# Tuning a helical minibinder against RepA

The target is replication protein RepA from a Candidatus Aenigmatarchaeota archaeon; the sequence used may be just one domain. Its binding site spans a helix, several strands and nearby loops, which an 84-residue minibinder meets with two helices.

Target sequence: MLYYKLKKISEIDLSKDKKISIIGRVLDVNDGFFILSDGKNKVEILSEKNVKAGQIVRVFCSIEENKIKADIIQNLDGLDLNLYKEVEELYSKIGD

Starting binder: KKKKKKIKKIKLKFKQQMVNEFYRIYRNVKQKYNANIQPPPKKKEKPKIFLKFLKKLQKLMRFFIKLLEELEEEVEEEEEEEEE

Modelled complex:
Amino acid sequence: MLYYKLKKISEIDLSKDKKISIIGRVLDVNDGFFILSDGKNKVEILSEKNVKAGQIVRVFCSIEENKIKADIIQNLDGLDLNLYKEVEELYSKIGD
Amino acid sequence: KKKKKKIKKIKLKFKQQMVNEFYRIYRNVKQKYNANIQPPPKKKEKPKIFLKFLKKLQKLMRFFIKLLEELEEEVEEEEEEEEE
Repeated sequence: MLYYKLKKISEIDLSKDKKISIIGRVLDVNDGFFILSDGKNKVEILSEKNVKAGQIVRVFCSIEENKIKADIIQNLDGLDLNLYKEVEELYSKIGD
Repeated sequence: KKKKKKIKKIKLKFKQQMVNEFYRIYRNVKQKYNANIQPPPKKKEKPKIFLKFLKKLQKLMRFFIKLLEELEEEVEEEEEEEEE
């Protein structure tokens, strides 16, 4: 039932992953793609959809031919991206 | 129109799943924290790190719950139009 797994940019496996979602900030917007960053890593997302540099988004992506294509873009402006990353780090320390 | 509504319902479903996962994580960590307080803690992880995590996770959950409420409102409006 769940088709899009939330992943860090560093965890993306272009050869195995098919549908993922990524949370990050839009750095650069170009014709036909944009650059998404989580502060540590960057990734190119193919998209014909409108985004603005500086937006924080969750992008639901399909991976085909080692390309990451945006299916759905969800605006998360207002999210403290540093808080999000800190929560991930703390959870990893607590983990099991 | 119908395709757009499906996309919004998918977004709602993913946000609901994310919120539910955060609640599950919160409960599990809180349970571990309460167990560490009652008996003297072992040197696995300090209670302070659990409290810091729970506080920060709670702030993050509040943001996503607000987004979920806004998306639910949008979906309800479109369902009324569909039935009309």

All structures and outcomes here come from a structural model, and although plausible, they have not been checked by experiment. Every mutation is in the binder, and each variant is built on and compared with the current lead, initially the starting binder.

## Variant 1: F63→W

F63, in helix 2, rests against target loop residues G78 and L79. With tryptophan there, predicted binding is reduced. The variant has no reliable pose, so contacts cannot explain the loss.

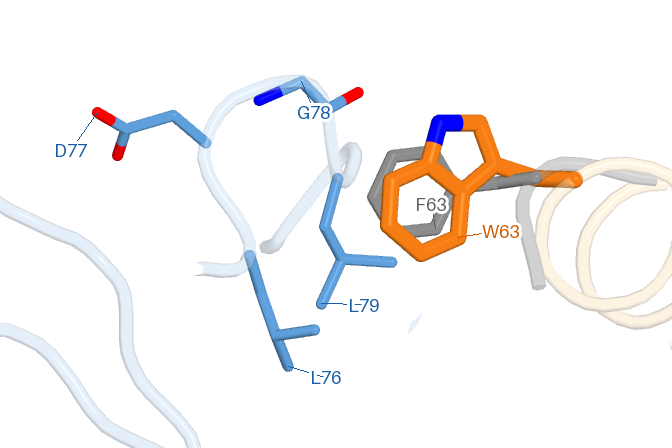
F63→W beside target L76, D77, G78 and L79, with the old side chain gray, the new one orange and target residues blue. Each close-up shows one of several predicted models, with close polar atoms joined by dashes; the description keeps to bonds found in a majority of the models.

## Variant 2: K13→R, I25→V, F53→Y

In helix 1, K13 has no consistent partner and I25 touches target Y91. F53, in helix 2, lies against target V87, L90, Y91 and I94. Predicted affinity falls, and the binder's placement becomes uncertain. A hydroxyl may suit F53's greasy surroundings poorly, but any of these mutations could be responsible.

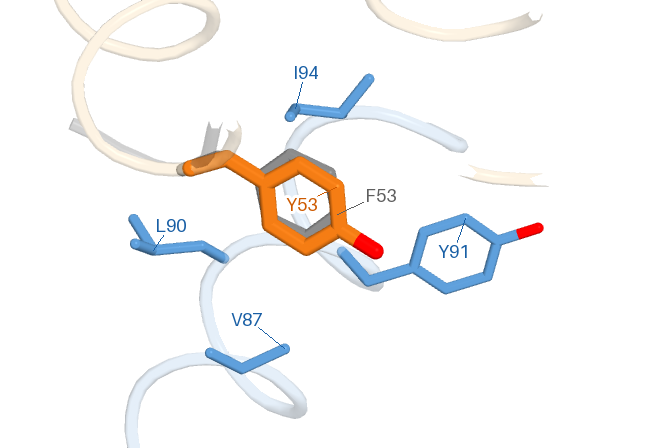
F53→Y with target V87, L90, Y91 and I94.

## Variant 3: K15→T

K15, in helix 1, leans on Q74 in a target strand. Threonine brings a large predicted gain and is carried forward. T15 hydrogen-bonds to Q74, while the binder's I10, K11 and M18 gain contacts with target I72, Q74 and Y84, respectively. A short, neutral side chain probably lets helix 1 settle closer.

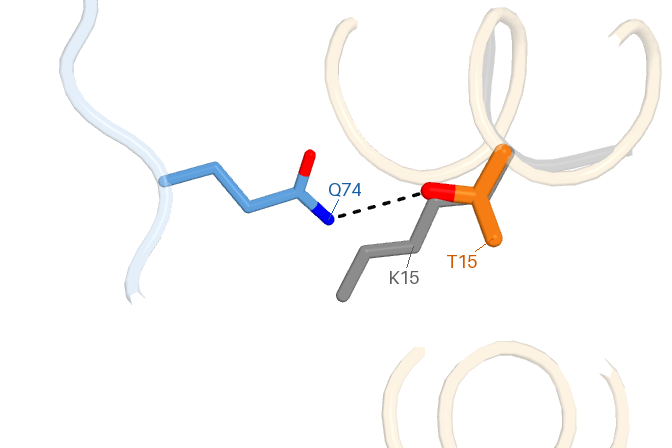
K15→T with target Q74.

## Variant 4: I49→L, L60→M, F64→G

These positions run along helix 2. I49 touches target L90, K93 and I94; L60 touches target L83, Y84 and V87; F64 touches target L76 and L79. Computed binding goes down sharply, with no dependable pose. Glycine removes an aromatic ring and tends to weaken helices, making it a plausible but unproven cause.

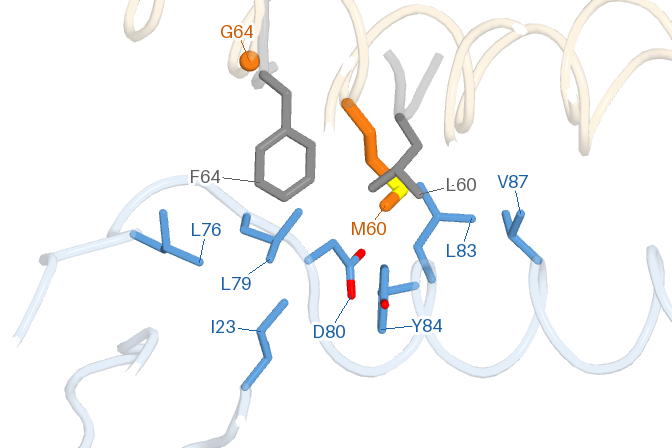
L60→M and F64→G near target L76, L79, L83, Y84 and V87.

## Variant 5: K56→A

K56, in helix 2, lies against target L83 and forms a salt bridge with target E86. Predicted binding is essentially unchanged, and the current lead stays. Alanine only grazes the target helix, which suggests that the salt bridge contributes little, as is common for charge pairs exposed to water.

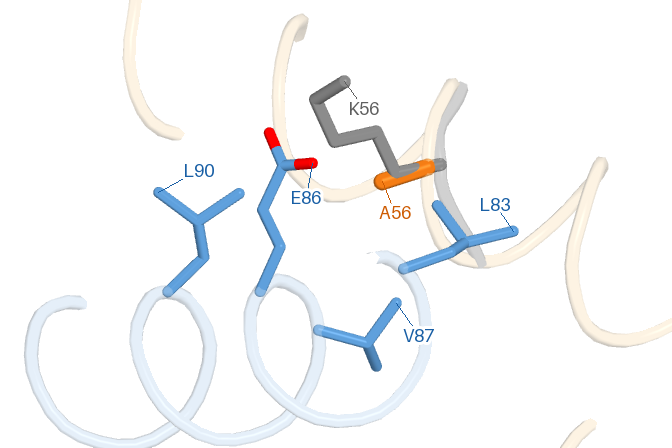
K56→A with target L83, E86, V87 and L90.

## Variant 6: I49→N

Here only I49, which meets target L90, K93 and I94, is replaced. The result is a large predicted loss. N49 makes no lasting contact, the binder shifts, and its M18 and K52 lose target Y84 and L90, respectively. A nonpolar side chain here probably helps hold the whole binder in position.

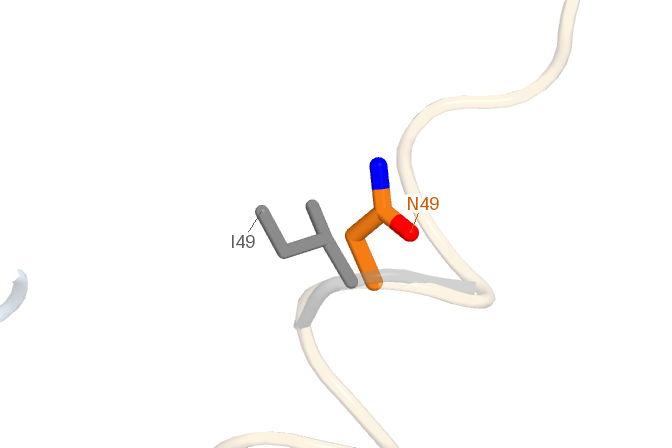
I49→N, with the old binder laid onto the new pose and no target residue close enough to draw.

## Variant 7: K56→R

Arginine replaces the lysine that touches target L83 and pairs with target E86. Predicted affinity holds steady. R56 reproduces both interactions, as expected of another long, positive side chain, and offers no apparent advantage.

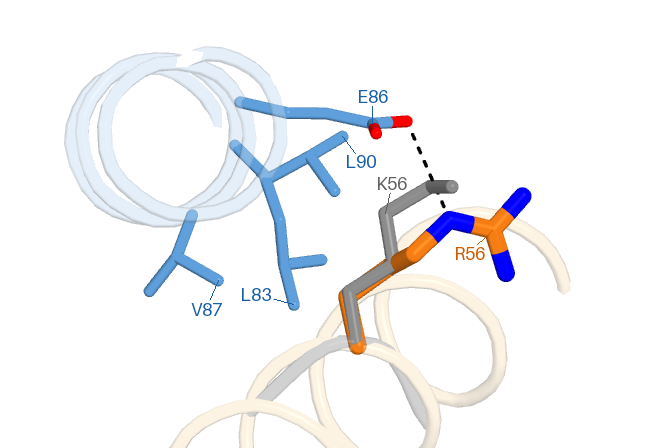
K56→R with target L83, E86, V87 and L90.

## Variant 8: F50→V, K52→V, F63→A

In helix 2, F50 touches target I94, K52 pairs with target E86 and touches L90, and F63 covers target L76, G78 and L79. Computed binding goes down. V50 still reaches I94, but V52 loses the salt bridge and A63 leaves the loop. The binder's M18 and F64 also lose target Y84 and L76, respectively. Smaller side chains probably bury less surface, though their effects cannot be separated.

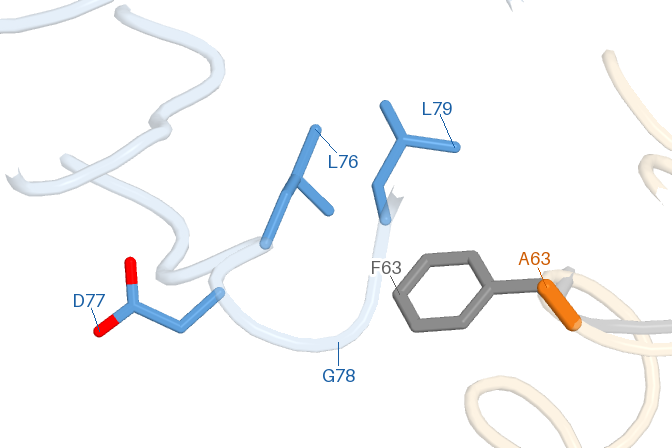
F63→A with target L76, D77, G78 and L79.

## Variant 9: K11→E

K11, in helix 1, touches target I72 and Q74 and hydrogen-bonds to the backbone of target I73. Reversing its charge leaves predicted binding about the same. E11 keeps only Q74, while the binder's V29 gains target Y91. Neither the positive charge nor that hydrogen bond seems essential.

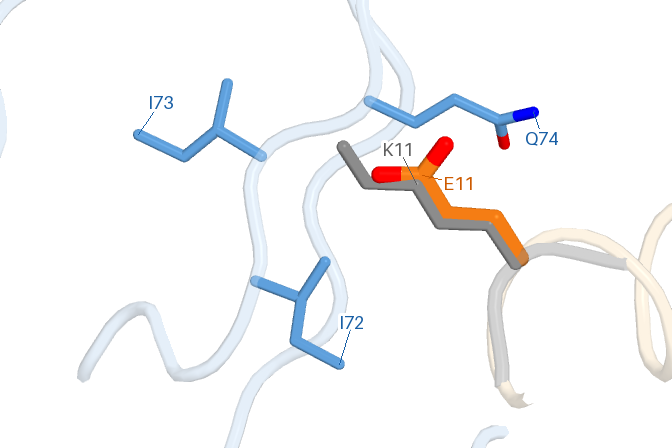
K11→E with target I72, I73 and Q74.

## Variant 10: F63→W

Tryptophan is tried again, now with T15 present and F63 touching target L76, G78 and L79. Predicted affinity is little changed. W63 keeps those contacts and hydrogen-bonds to G78's backbone, but the binder's F64 loses L76, perhaps cancelling any benefit. The contrast with variant 1 suggests that a mutation's effect depends on the rest of the binder.

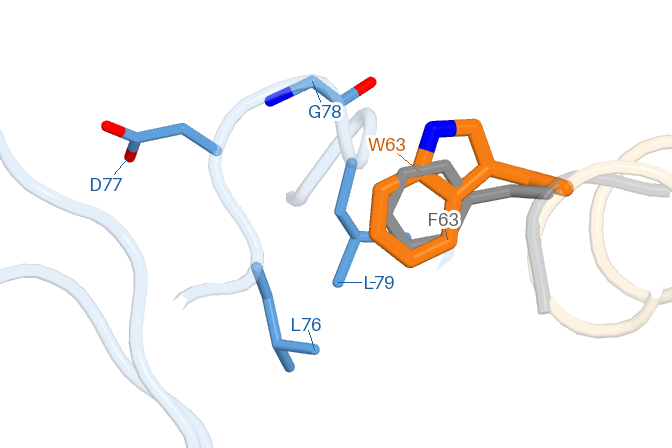
F63→W with target L76, D77, G78 and L79.

## Variant 11: F14→R

F14, in helix 1, sits against target Y4 and F60. With arginine, computed binding stays level. R14 contacts target Y3 and F60, hydrogen-bonds to Y3's backbone, and makes a backbone hydrogen bond with target R58. The binder's V29 also reaches target Y91 and I94. Arginine's long stem and flat tip may partly stand in for the ring.

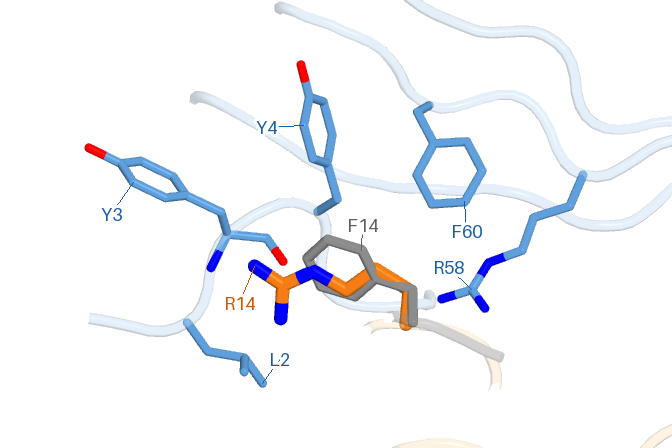
F14→R with target Y3, Y4, R58 and F60.

## Variant 12: K1→N, K5→I, I49→L

K1, in the terminal loop, and K5, in helix 1, have no regular target partners, whereas I49 touches target L90, K93 and I94. Predicted binding is improved, and all three mutations enter the current lead. N1 and I5 remain unengaged, L49 keeps K93 and I94, and the binder's F14 gains a backbone hydrogen bond with target R58. Leucine preserves the nonpolar character of position 49, but the contacts do not reveal which mutation helps.

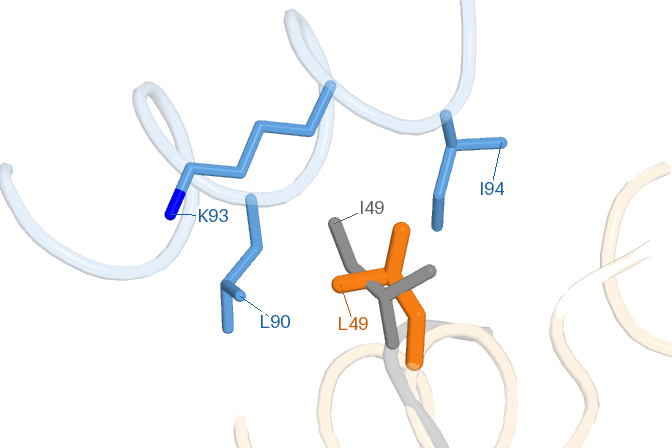
I49→L with target L90, K93 and I94.

## Variant 13: K59→R

K59, in helix 2, touches target L83. Arginine produces no clear predicted gain or loss. R59 keeps that contact, probably through its similar hydrocarbon stem, while the binder's F63 loses target D77.

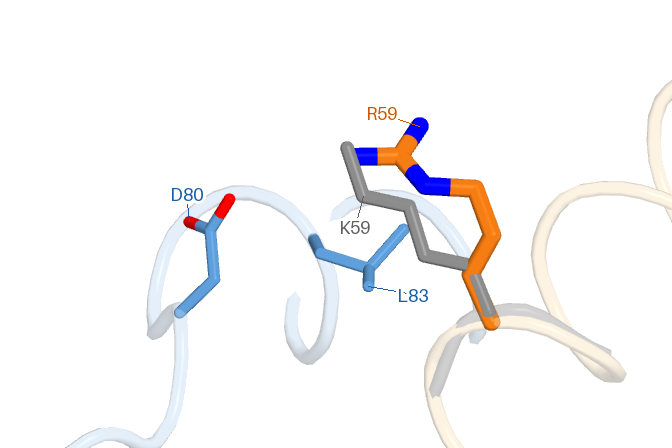
K59→R with target D80 and L83.

## Variant 14: T15→D

T15 hydrogen-bonds to target Q74. With aspartate, predicted affinity falls steeply. Yet D15 keeps that bond and adds a salt bridge with target R58, while the binder's F14 loses its backbone bond to R58. The contacts alone hardly explain so large a drop; stripping water from a charged group may cost more than the pairing returns.

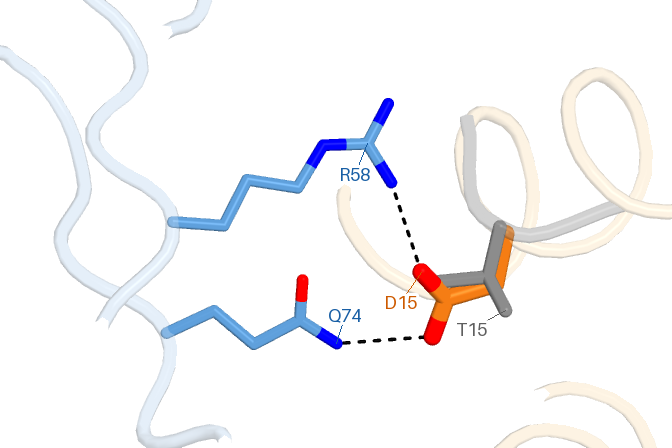
T15→D with target R58 and Q74.

## Variant 15: I10→W, K56→Y, L60→Y

I10, in helix 1, touches target I72. In helix 2, K56 meets target L83, E86 and L90, and L60 meets target L83, Y84 and V87. Predicted binding is greatly reduced, and no convincing pose emerges. The added rings may crowd the interface, though none can be singled out.

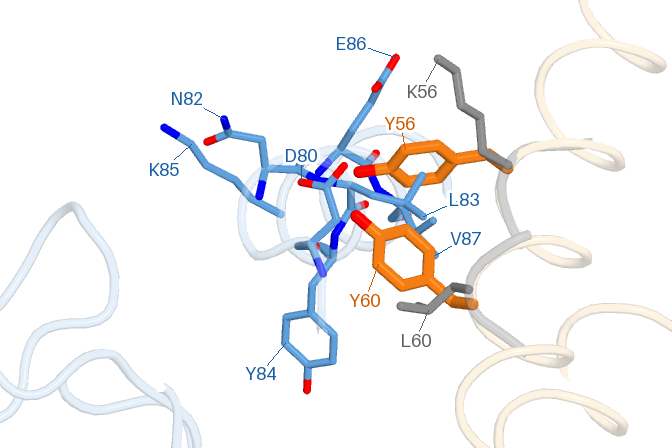
K56→Y and L60→Y laid onto the earlier design's pose, near target L83, Y84, E86 and V87.

## Variant 16: M18→R, L49→F, L60→G

M18, in helix 1, nestles among target L6, I23 and Y84. L49 touches target K93 and I94, and L60 touches target L83, Y84 and V87. Computed binding goes far down, leaving the pose unresolved. A charge among nonpolar neighbors at 18, extra bulk at 49 or a cavity at 60 could each contribute.

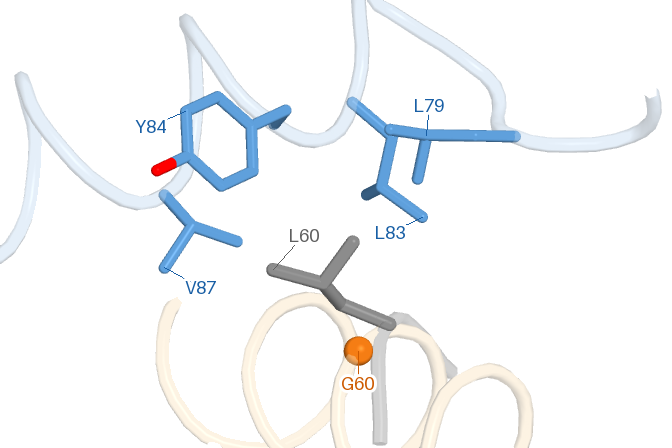
L60→G laid onto the earlier design's pose, with target L79, L83, Y84 and V87.

## Variant 17: F14→Y, T15→N, F53→Y

F14 touches target Y3, Y4 and F60, T15 bonds to target Q74, and F53 covers target V87, L90, Y91 and I94. The combination gives a heavy predicted loss. Both tyrosines hydrogen-bond to the target backbone, but N15 lets go of Q74. The binder's F22 gains target Y84, while its M18 loses target I23 and its L49 loses target K93 and I94. The new bonds apparently fail to offset the lost contacts, with no single mutation clearly responsible.

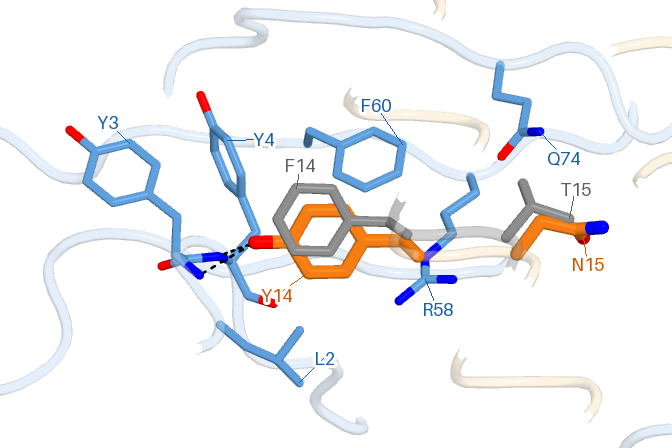
F14→Y and T15→N with target Y3, Y4, R58, F60 and Q74.

## Variant 18: F63→W

In the current lead, F63 spans the target loop from L76 to L79. Predicted binding is about the same with tryptophan, so phenylalanine stays. W63 again hydrogen-bonds to the backbone of target G78 but gives up D77, apparently an even trade.

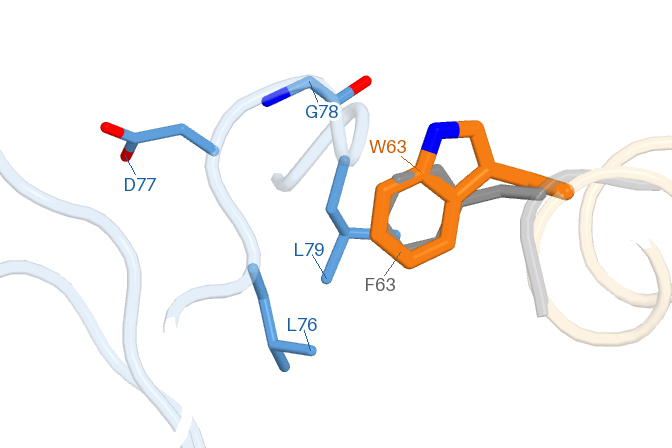
F63→W with target L76, D77, G78 and L79.

## The best design and what RepA favors

Variant 12 is the best overall. It carries K1→N, K5→I, K15→T and I49→L, and its predicted binding is far better than the starting binder's, with a confidently modelled interface.

Final binder: NKKKIKIKKIKLKFTQQMVNEFYRIYRNVKQKYNANIQPPPKKKEKPKLFLKFLKKLQKLMRFFIKLLEELEEEVEEEEEEEEE

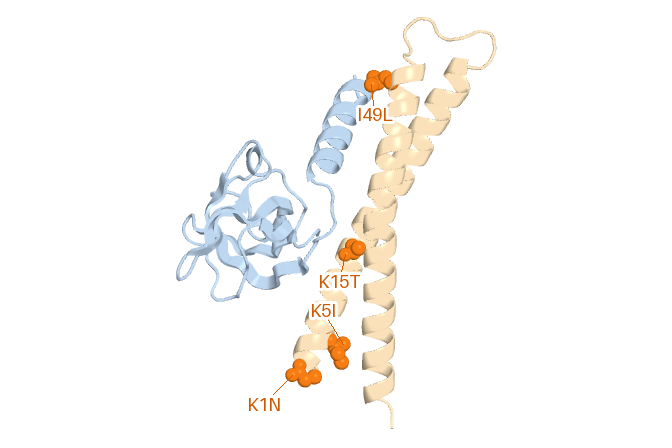
The final complex, with the target pale blue, the binder pale orange and side chains that differ from the start shown as orange spheres.

The predictions favor a largely nonpolar binder face. On helix 2, L49, F50, F53 and L60 cover the target helix, while F63 and F64 cover the preceding loop. On helix 1, I7 and I10 meet target I72, M18 fits among target L6, I23 and Y84, and I25 and V29 reach the target helix. Position 49 appears to need a nonpolar side chain such as leucine or isoleucine; the case for the others rests on contacts and combined mutations.

The clearest polar preference is at binder position 15, where small, neutral threonine facing target Q74 is favored over lysine and aspartate. Binder positions 11, 14, 56 and 59 tolerate the single substitutions tried, and tryptophan at 63 brings no predicted gain.

The predictions argue against asparagine at 49, aspartate at 15, and combinations that put glycine or several larger rings into the nonpolar face. An extra hydrogen bond or salt bridge is not enough by itself to raise predicted affinity.